A minibinder against a mormyrid galectin

The surface covered by this binder is made mainly of two strands, one near each end of the target's sequence, together with the loops beside them. The target is a galectin, possibly a single domain of it, from the fish family Mormyridae, and the binder is an 86-residue miniprotein. Every structure and outcome here reflects how a predictive model saw the interface, and none was measured in a laboratory.

Target sequence: MNIGSWALLLLCVLHLHFGHTKQEPELTLKDMAMKTTNHLKITGIPLLNGSRFYIEIGYNVANIGIHFDVRFDHEKDHHVIVINSRKEGIWSAEQRDKRFPFKQGEKFKVIINFSKNKFLVSMPGNIILSFPNRFAADKFMFIRVRGDLRIKGFDIM

Starting binder: MESELQSALSGKIKSLHIDFDFVEKVEKLFGDTPIKEIVVSARGRNIIVDIYFEDGSVERVAIPIPEKIYLGPKILRLVEENKRRR

Computed backbone of the complex, before any changes:
């Protein structure tokens, strides 16, 4: 009974470990402009046991205009969207949104556009989130999509 | 005229679309080796796509601009062509 419980727990841990090594590719777009005249559309399916995924638009990993982080269960965060910017490797003040229109296993569409003043993120359920453009930039050169996500489509238009 | 001088995406190309259906087919082409990361960049008059596999190998394809920028099928075709030439 106790031995069977430990064997089952070990198998669950091993199974979770294999799940966390899943082969869903991440996407980086670099050295290509995204301007205020463009829209970024991401479609994908959050992994069934996934912790979080994020979408970034910026100049590089150290200088990010928007980090849009969808957290199902990440550290102390449960079903919350965390948004920030990063300048010279330093994260700024977070913005948090409890409106959480994402479900693991369900395909979503997110659309991001921006002006010099702000980013606009269109989420499922016609929910629109606003985040300040702390670089006041009209052009970025780096887009990254990472985390526990099966990317289905990526469009700049 | 200015659209070509500003960026590859804003020159002759109005949009970029990547359909990730190619991922499974490319993985199968390389013995079911999982893809870790796809890096898309512009260099000169080409879109460069680097496919990083979990085993540390890398496949690179170059897509001339101005072509239609539906990259998924194009990536698959070019990777298939490169593998056949080996």
């Amino acid at each position: 009974m106790n031995i069977g419980s430990w064997a089952l727990l070990l198998l669950c841990v091993l199974h979770l470990h294999f799940g966390h090594t899943k082969q869903e590719p991440e996407l980086t777009l670099k050295d290509m402009a995204m301007k205020t005249t463009n829209h970024l559309k991401i479609t994908g399916i959050p992994l069934l046991n996934g912790s979080r995924f994020y979408i970034e638009i910026g100049y590089n990993v150290a200088n990010i205009g928007i980090h849009f982080d969808v957290r199902f269960d990440h550290e102390k965060d449960h079903h919350v969207i965390v948004i920030n910017s990063r300048k010279e490797g330093i994260w700024s003040a977070e913005q948090r949104d409890k409106r959480f229109p994402f479900k693991q296993g369900e395909k979503f569409k997110v659309i991001i556009n921006f002006s010099k003043n702000k980013f606009l993120v269109s989420m499922p359920g016609n929910i629109i989130l606003s985040f300040p453009n702390r670089f006041a930039a009209d052009k970025f050169m780096f887009i990254r999509v990472r985390g526990d996500l099966r990317i289905k489509g990526f469009d700049i238009m | 005229m200015e659209s070509e001088l500003q960026s590859a995406l804003s020159g002759k190309i109005k949009s970029l679309h990547i359909d990730f259906d190619f991922v499974e087919k490319v993985e199968k082409l390389f013995g079911d080796t999982p893809i870790k990361e796809i890096v898309v960049s512009a260099r000169g008059r080409n879109i460069i796509v680097d496919i990083y596999f979990e085993d540390g190998s890398v496949e690179r394809v170059a897509i001339p601009i101005p072509e239609k920028i539906y990259l998924g099928p194009k990536i698959l075709r070019l990777v298939e062509e490169n593998k056949r030439r080996r």

At the start, the binder's first strand and following loop made backbone hydrogen bonds to target Lys152, Phe154 and Ile156. Its second strand paired likewise with target Glu26, Thr28 and Lys30. Each round mutated the running best, initially this design, and was compared with it.

Round 1 combined S10V, L16M and P34K, and predicted binding was unchanged. On the first strand, Met16 kept the backbone bond to target Ile156 but moved its side-chain contact from that residue to Leu29 and Met32. Binder position 10 stayed off the target, and loop position 34 still only grazed target Gln23. The starting design remained the running best.

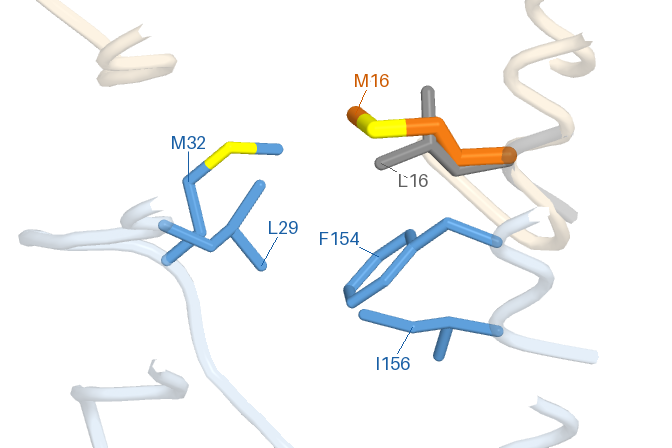
L16M near target Leu29, Met32, Phe154 and Ile156, with the old side chain gray, the new one orange and target residues blue. These views use one predicted model apiece and draw its polar contacts as dashes; only those that persist from model to model count as bonds in the text.

Round 2 introduced I18W, D19W and D21Y, which were predicted to impair binding severely. Binder Ile18 had lain against target Phe154 and bonded to its backbone; Trp18 did neither. Trp19 reached target Glu24 and Leu27, while Tyr21 found no partner. The binder shifted and lost its bonds to target Asp155 and Ile156, suggesting that the added bulk disrupted strand pairing. The mutations were dropped.

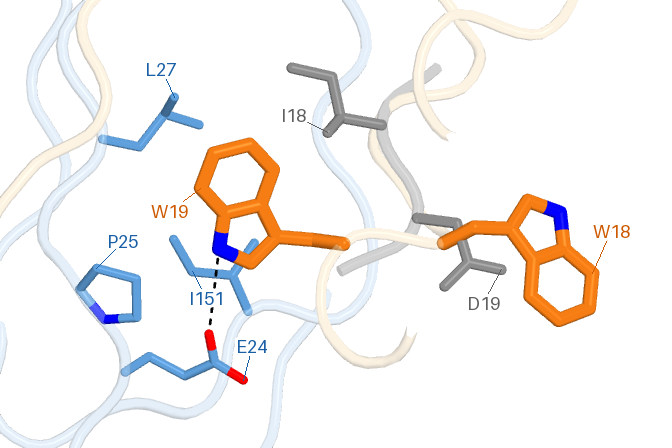
I18W and D19W near target Glu24, Pro25, Leu27 and Ile151, with the old binder superimposed on the new pose.

With D19A, V40H and S41Q in round 3, predicted binding was far weaker. The binder could not be placed reliably. Its Val40 had rested on target Leu29, and Ser41 on Lys30. A larger, polar histidine may fit poorly against that leucine, but the effects of these discarded mutations could not be separated.

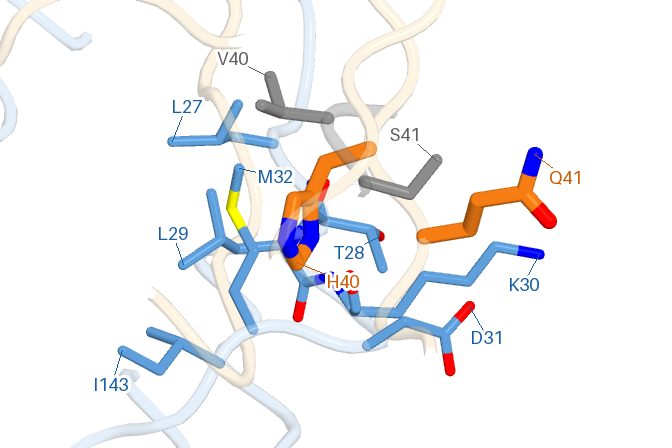
V40H and S41Q overlaid on the earlier pose, beside target Leu27 through Met32.

Round 4 tested L16Y alone and left predicted binding about the same. Tyr16 preserved both the backbone bond and the side-chain contact with target Ile156, and also touched Met32. The position apparently had room for a ring, though leucine was retained.

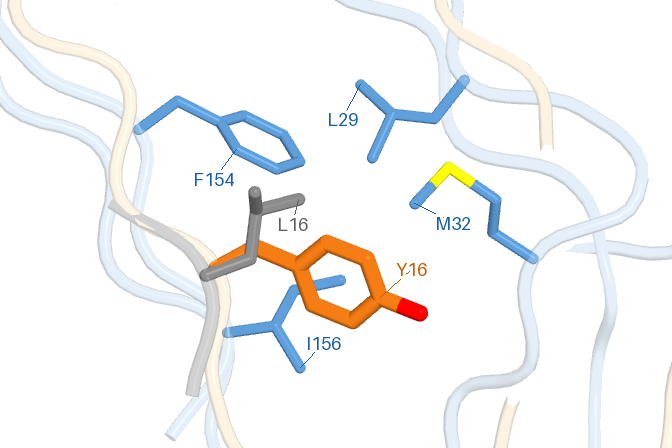
L16Y with target Leu29, Met32, Phe154 and Ile156.

In round 5, Q6A, D21Q and V39H reduced predicted binding. Binder Val39 had spanned target Thr28 and Lys30, whereas His39 touched only Thr28. Nearby, binder Glu37 lost its hydrogen bond to Thr28 and approached target Glu26, a like charge. Ala6 and Gln21 held no contacts, so disturbance of the second strand was a plausible cause. None was kept.

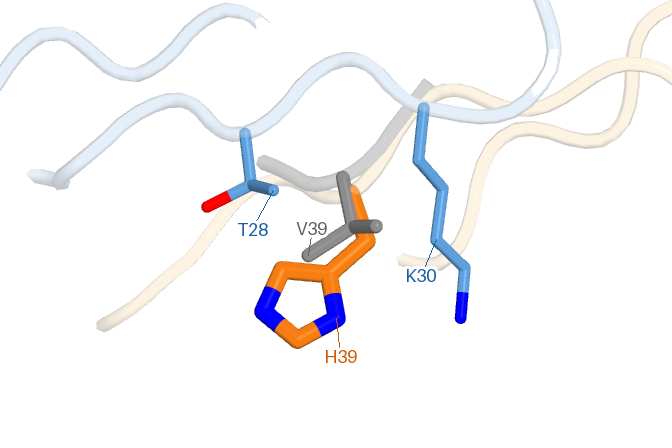
V39H beside target Thr28 and Lys30.

Round 6 brought E27F, P34V and K36I, and predicted binding fell sharply. No dependable complex emerged. Binder Glu27 and Pro34 had only brushed target Gln23, and Lys36 had bonded to Glu26 through its backbone, which isoleucine could also do. Those contacts did not explain the loss, and the set was discarded.

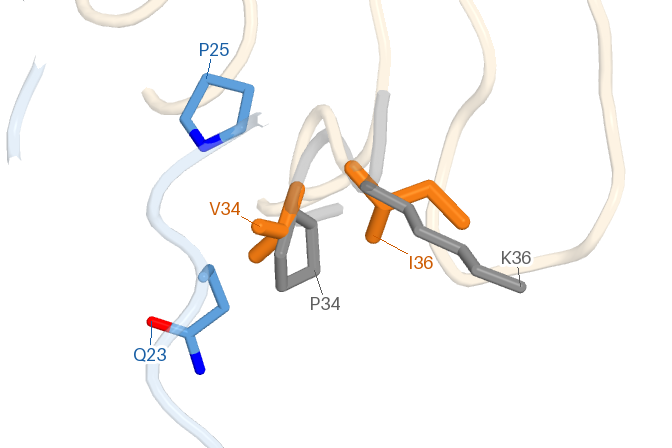
K36I and P34V overlaid on the earlier pose, near target Gln23 and Pro25.

I18L, V23P and P34M followed in round 7 and were predicted to impair binding greatly. The binder's placement became uncertain. Its Ile18 had met target Phe154, and its Val23 had touched Pro25. Proline could have distorted the helix holding position 23, and leucine favors strands less than isoleucine does, but neither was tested alone or kept.

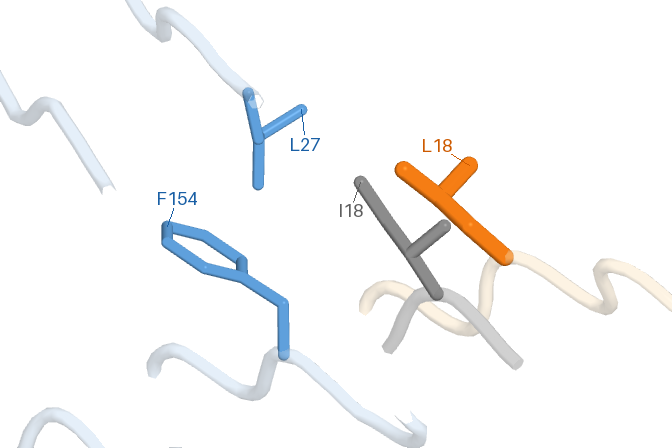
I18L overlaid on the earlier pose, with target Leu27 and Phe154.

Round 8 made F20Y, I35F and V40G, giving much weaker predicted binding. The model offered no trustworthy arrangement. Binder Phe20 had nestled against target Leu27, Ile151 and Lys152, Ile35 against Pro25, and Val40 against Leu29. Three nonpolar contact points were thus altered together, with glycine removing a side chain entirely. The running best stood.

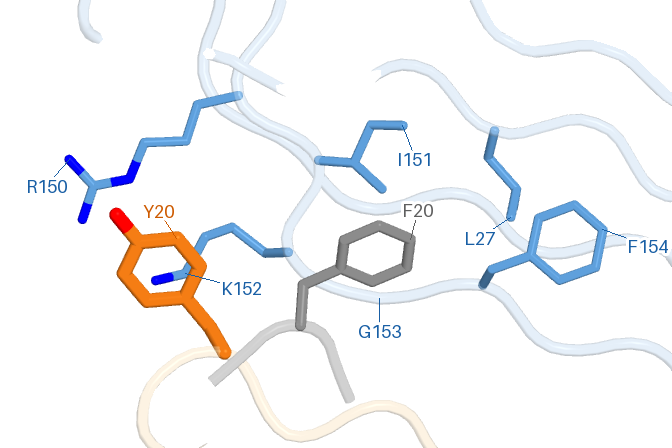
F20Y overlaid on the earlier pose, among target Leu27 and Arg150 through Phe154.

After Q6E in round 9, predicted binding was essentially unchanged. Neither glutamine nor glutamate held on to the target from this position in the binder's first helix, so the new charge apparently had little to act on. It was not adopted.

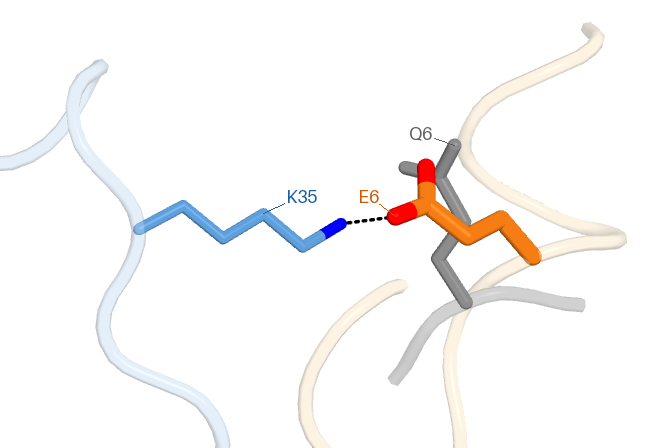
Q6E with target Lys35.

Round 10 joined L9F, D21A and A42L, with no clear change in predicted binding. Phe9 lost the contact that binder Leu9 had made with target Met32, as did binder Ile47. Ala21 was out of contact, and Leu42, like the alanine before it, only skimmed target Lys30, Asp31 and Met32. These contacts with Met32 seemed dispensable in this combination, which was set aside.

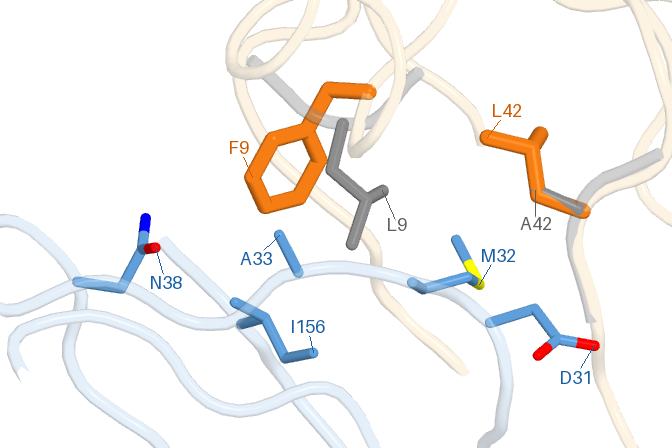
A42L and L9F near target Asp31, Met32, Ala33, Asn38 and Ile156.

Round 11 tried K68D, which was predicted to improve binding. Position 68, on the binder's fifth strand, had no lasting contact with the target before or after, so the contacts offered no explanation. Reversing the charge might have affected the binder's own fold or its longer-range electrostatics. This variant became the running best.

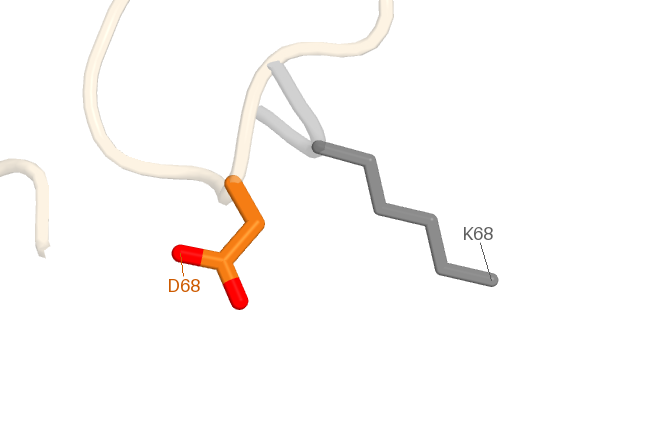
K68D, with no target residue near enough to draw.

In round 12, F20Y by itself made predicted binding far weaker. Tyr20 kept the contacts with target Leu27, Ile151 and Lys152, and even added contact with Pro25 and a hydrogen bond to its backbone. The cost of burying a hydroxyl among largely nonpolar neighbors may have outweighed that bond, and could also have contributed in round 8. Phenylalanine stayed, illustrating that more contacts need not mean a better design.

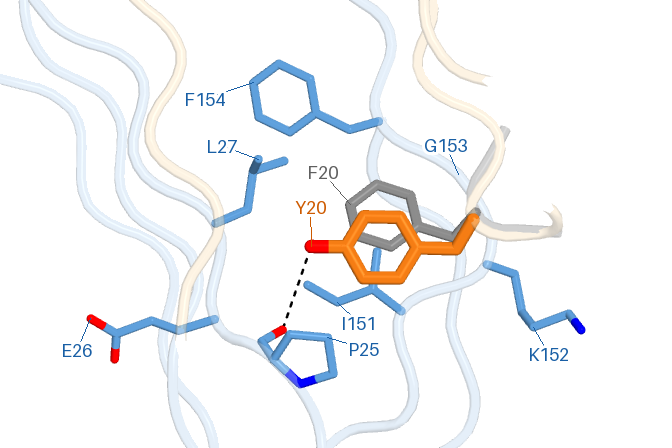
F20Y among target Pro25, Glu26, Leu27 and Ile151 through Phe154.

P73E, in round 13, left predicted binding where it was. The position lay in the binder's third helix, clear of the target with either residue, and the mutation was not carried forward.

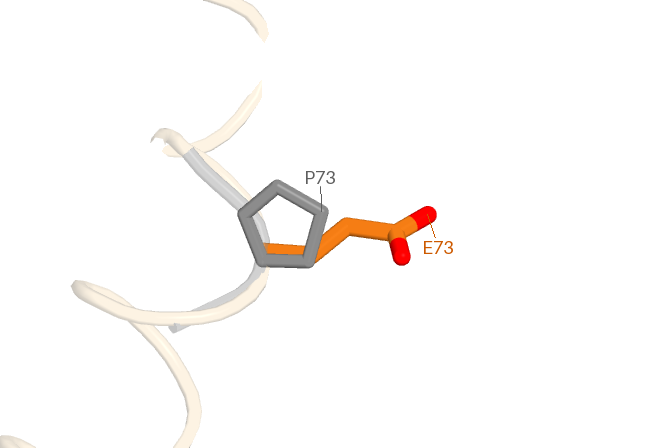
P73E, with no target residue close enough to show.

Round 14 made I51L, and predicted binding held steady. This exchange of similar hydrophobic residues in the binder's third strand involved no target contact. Isoleucine remained.

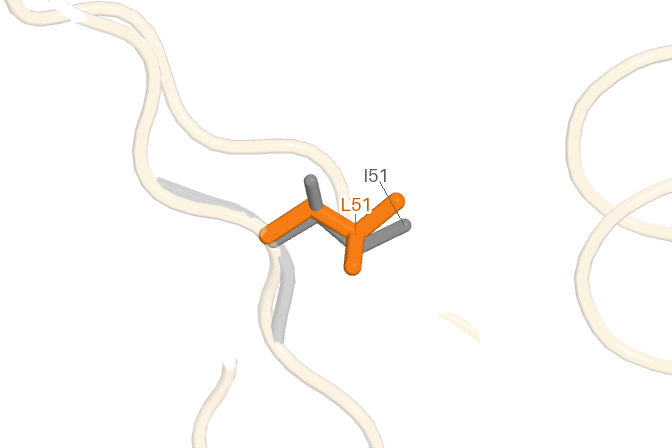
I51L, with no target residue within drawing range.

Round 15 combined S3N, P66V and R77K, and predicted binding was much stronger. These positions, in the binder's first helix, a loop and its third helix, had no persistent target contacts before or after. Elsewhere, binder Leu16 gained contact with target Met32, while binder Val39 lost contact with Thr28. An indirect adjustment of the fold was possible, but these small changes did not explain the gain, and no single mutation could be credited. All three entered the running best.

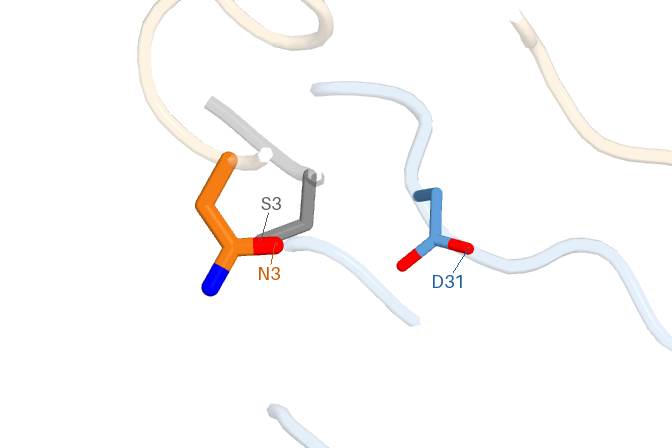
S3N with target Asp31.

With H17R, I18V and I38N in round 16, predicted binding was greatly reduced. Arg17 replaced a hydrogen bond to target Asp155 with a salt bridge, but sat near the like charge of target Lys41. Val18 still touched target Phe154, yet lost the backbone bond and the contact Ile18 by then made with Leu27. Asn38 gave up Ile38's contacts with target Pro25 and Leu27 and its backbone bonds to Glu26 and Thr28. The binder shifted, probably because both pairing strands were disturbed, and the variant was dropped.

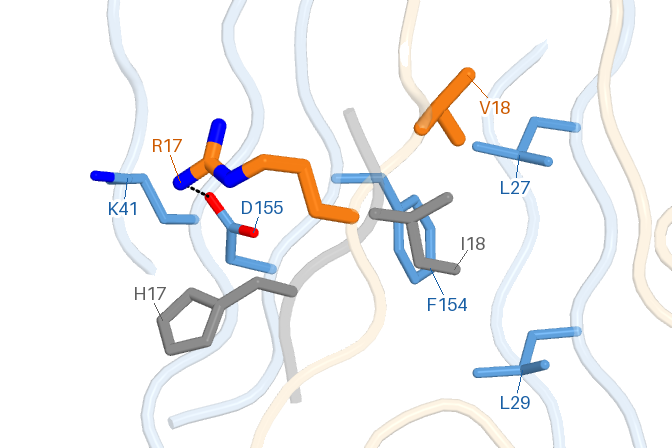
I18V and H17R near target Leu27, Leu29, Lys41, Phe154 and Asp155.

Round 17 applied L16H, I18T and E54T, which were predicted to impair binding heavily. His16 and Thr18 kept their backbone bonds, but His16 lost target Leu29 and Met32, and Thr18 lost Leu27. Binder loop position 54 no longer touched target Gln23, and the pose moved. The more polar side chains probably covered the hydrophobic surface poorly. These mutations were also dropped.

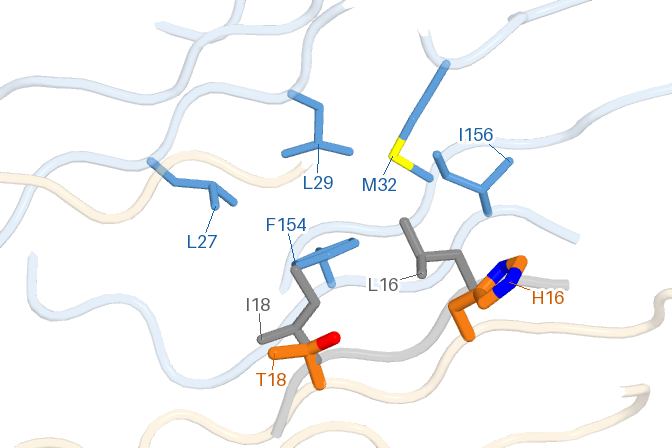
I18T and L16H near target Leu27, Leu29, Met32, Phe154 and Ile156.

The best design overall came from round 15 and carried S3N, P66V, K68D and R77K. Its interface was modelled with confidence, and its predicted binding was far stronger than at the start.

Final binder: MENELQSALSGKIKSLHIDFDFVEKVEKLFGDTPIKEIVVSARGRNIIVDIYFEDGSVERVAIPIVEDIYLGPKILKLVEENKRRR

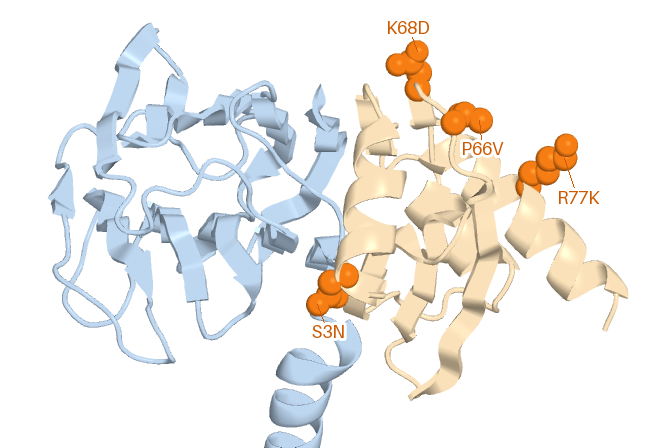
The final complex, with the target pale blue, the binder pale orange and side chains changed from the start as orange spheres.

For this target, the predictions favor two binder strands that pair with its backbone, along Glu26 to Lys30 and Lys152 to Ile156, and cover the neighboring hydrophobic side chains. The clearest preference was for phenylalanine over tyrosine at binder position 20, against target Leu27 and Ile151. Branched nonpolar residues appeared to suit binder Ile18 (against target Leu27 and Phe154), Ile38 (Pro25 and Leu27) and Val40 (Leu29), although these were only changed alongside other mutations. Binder position 16, near target Leu29 and Met32, accepted leucine, methionine or tyrosine. Binder His17 and Glu37 supplied hydrogen bonds to target Asp155 and Thr28.

The predictions argue against polar replacements in this hydrophobic patch, substantial added bulk around binder position 18, and like charges brought together. They favor preserving the central interface while exploring positions outside it, where all the retained mutations lay.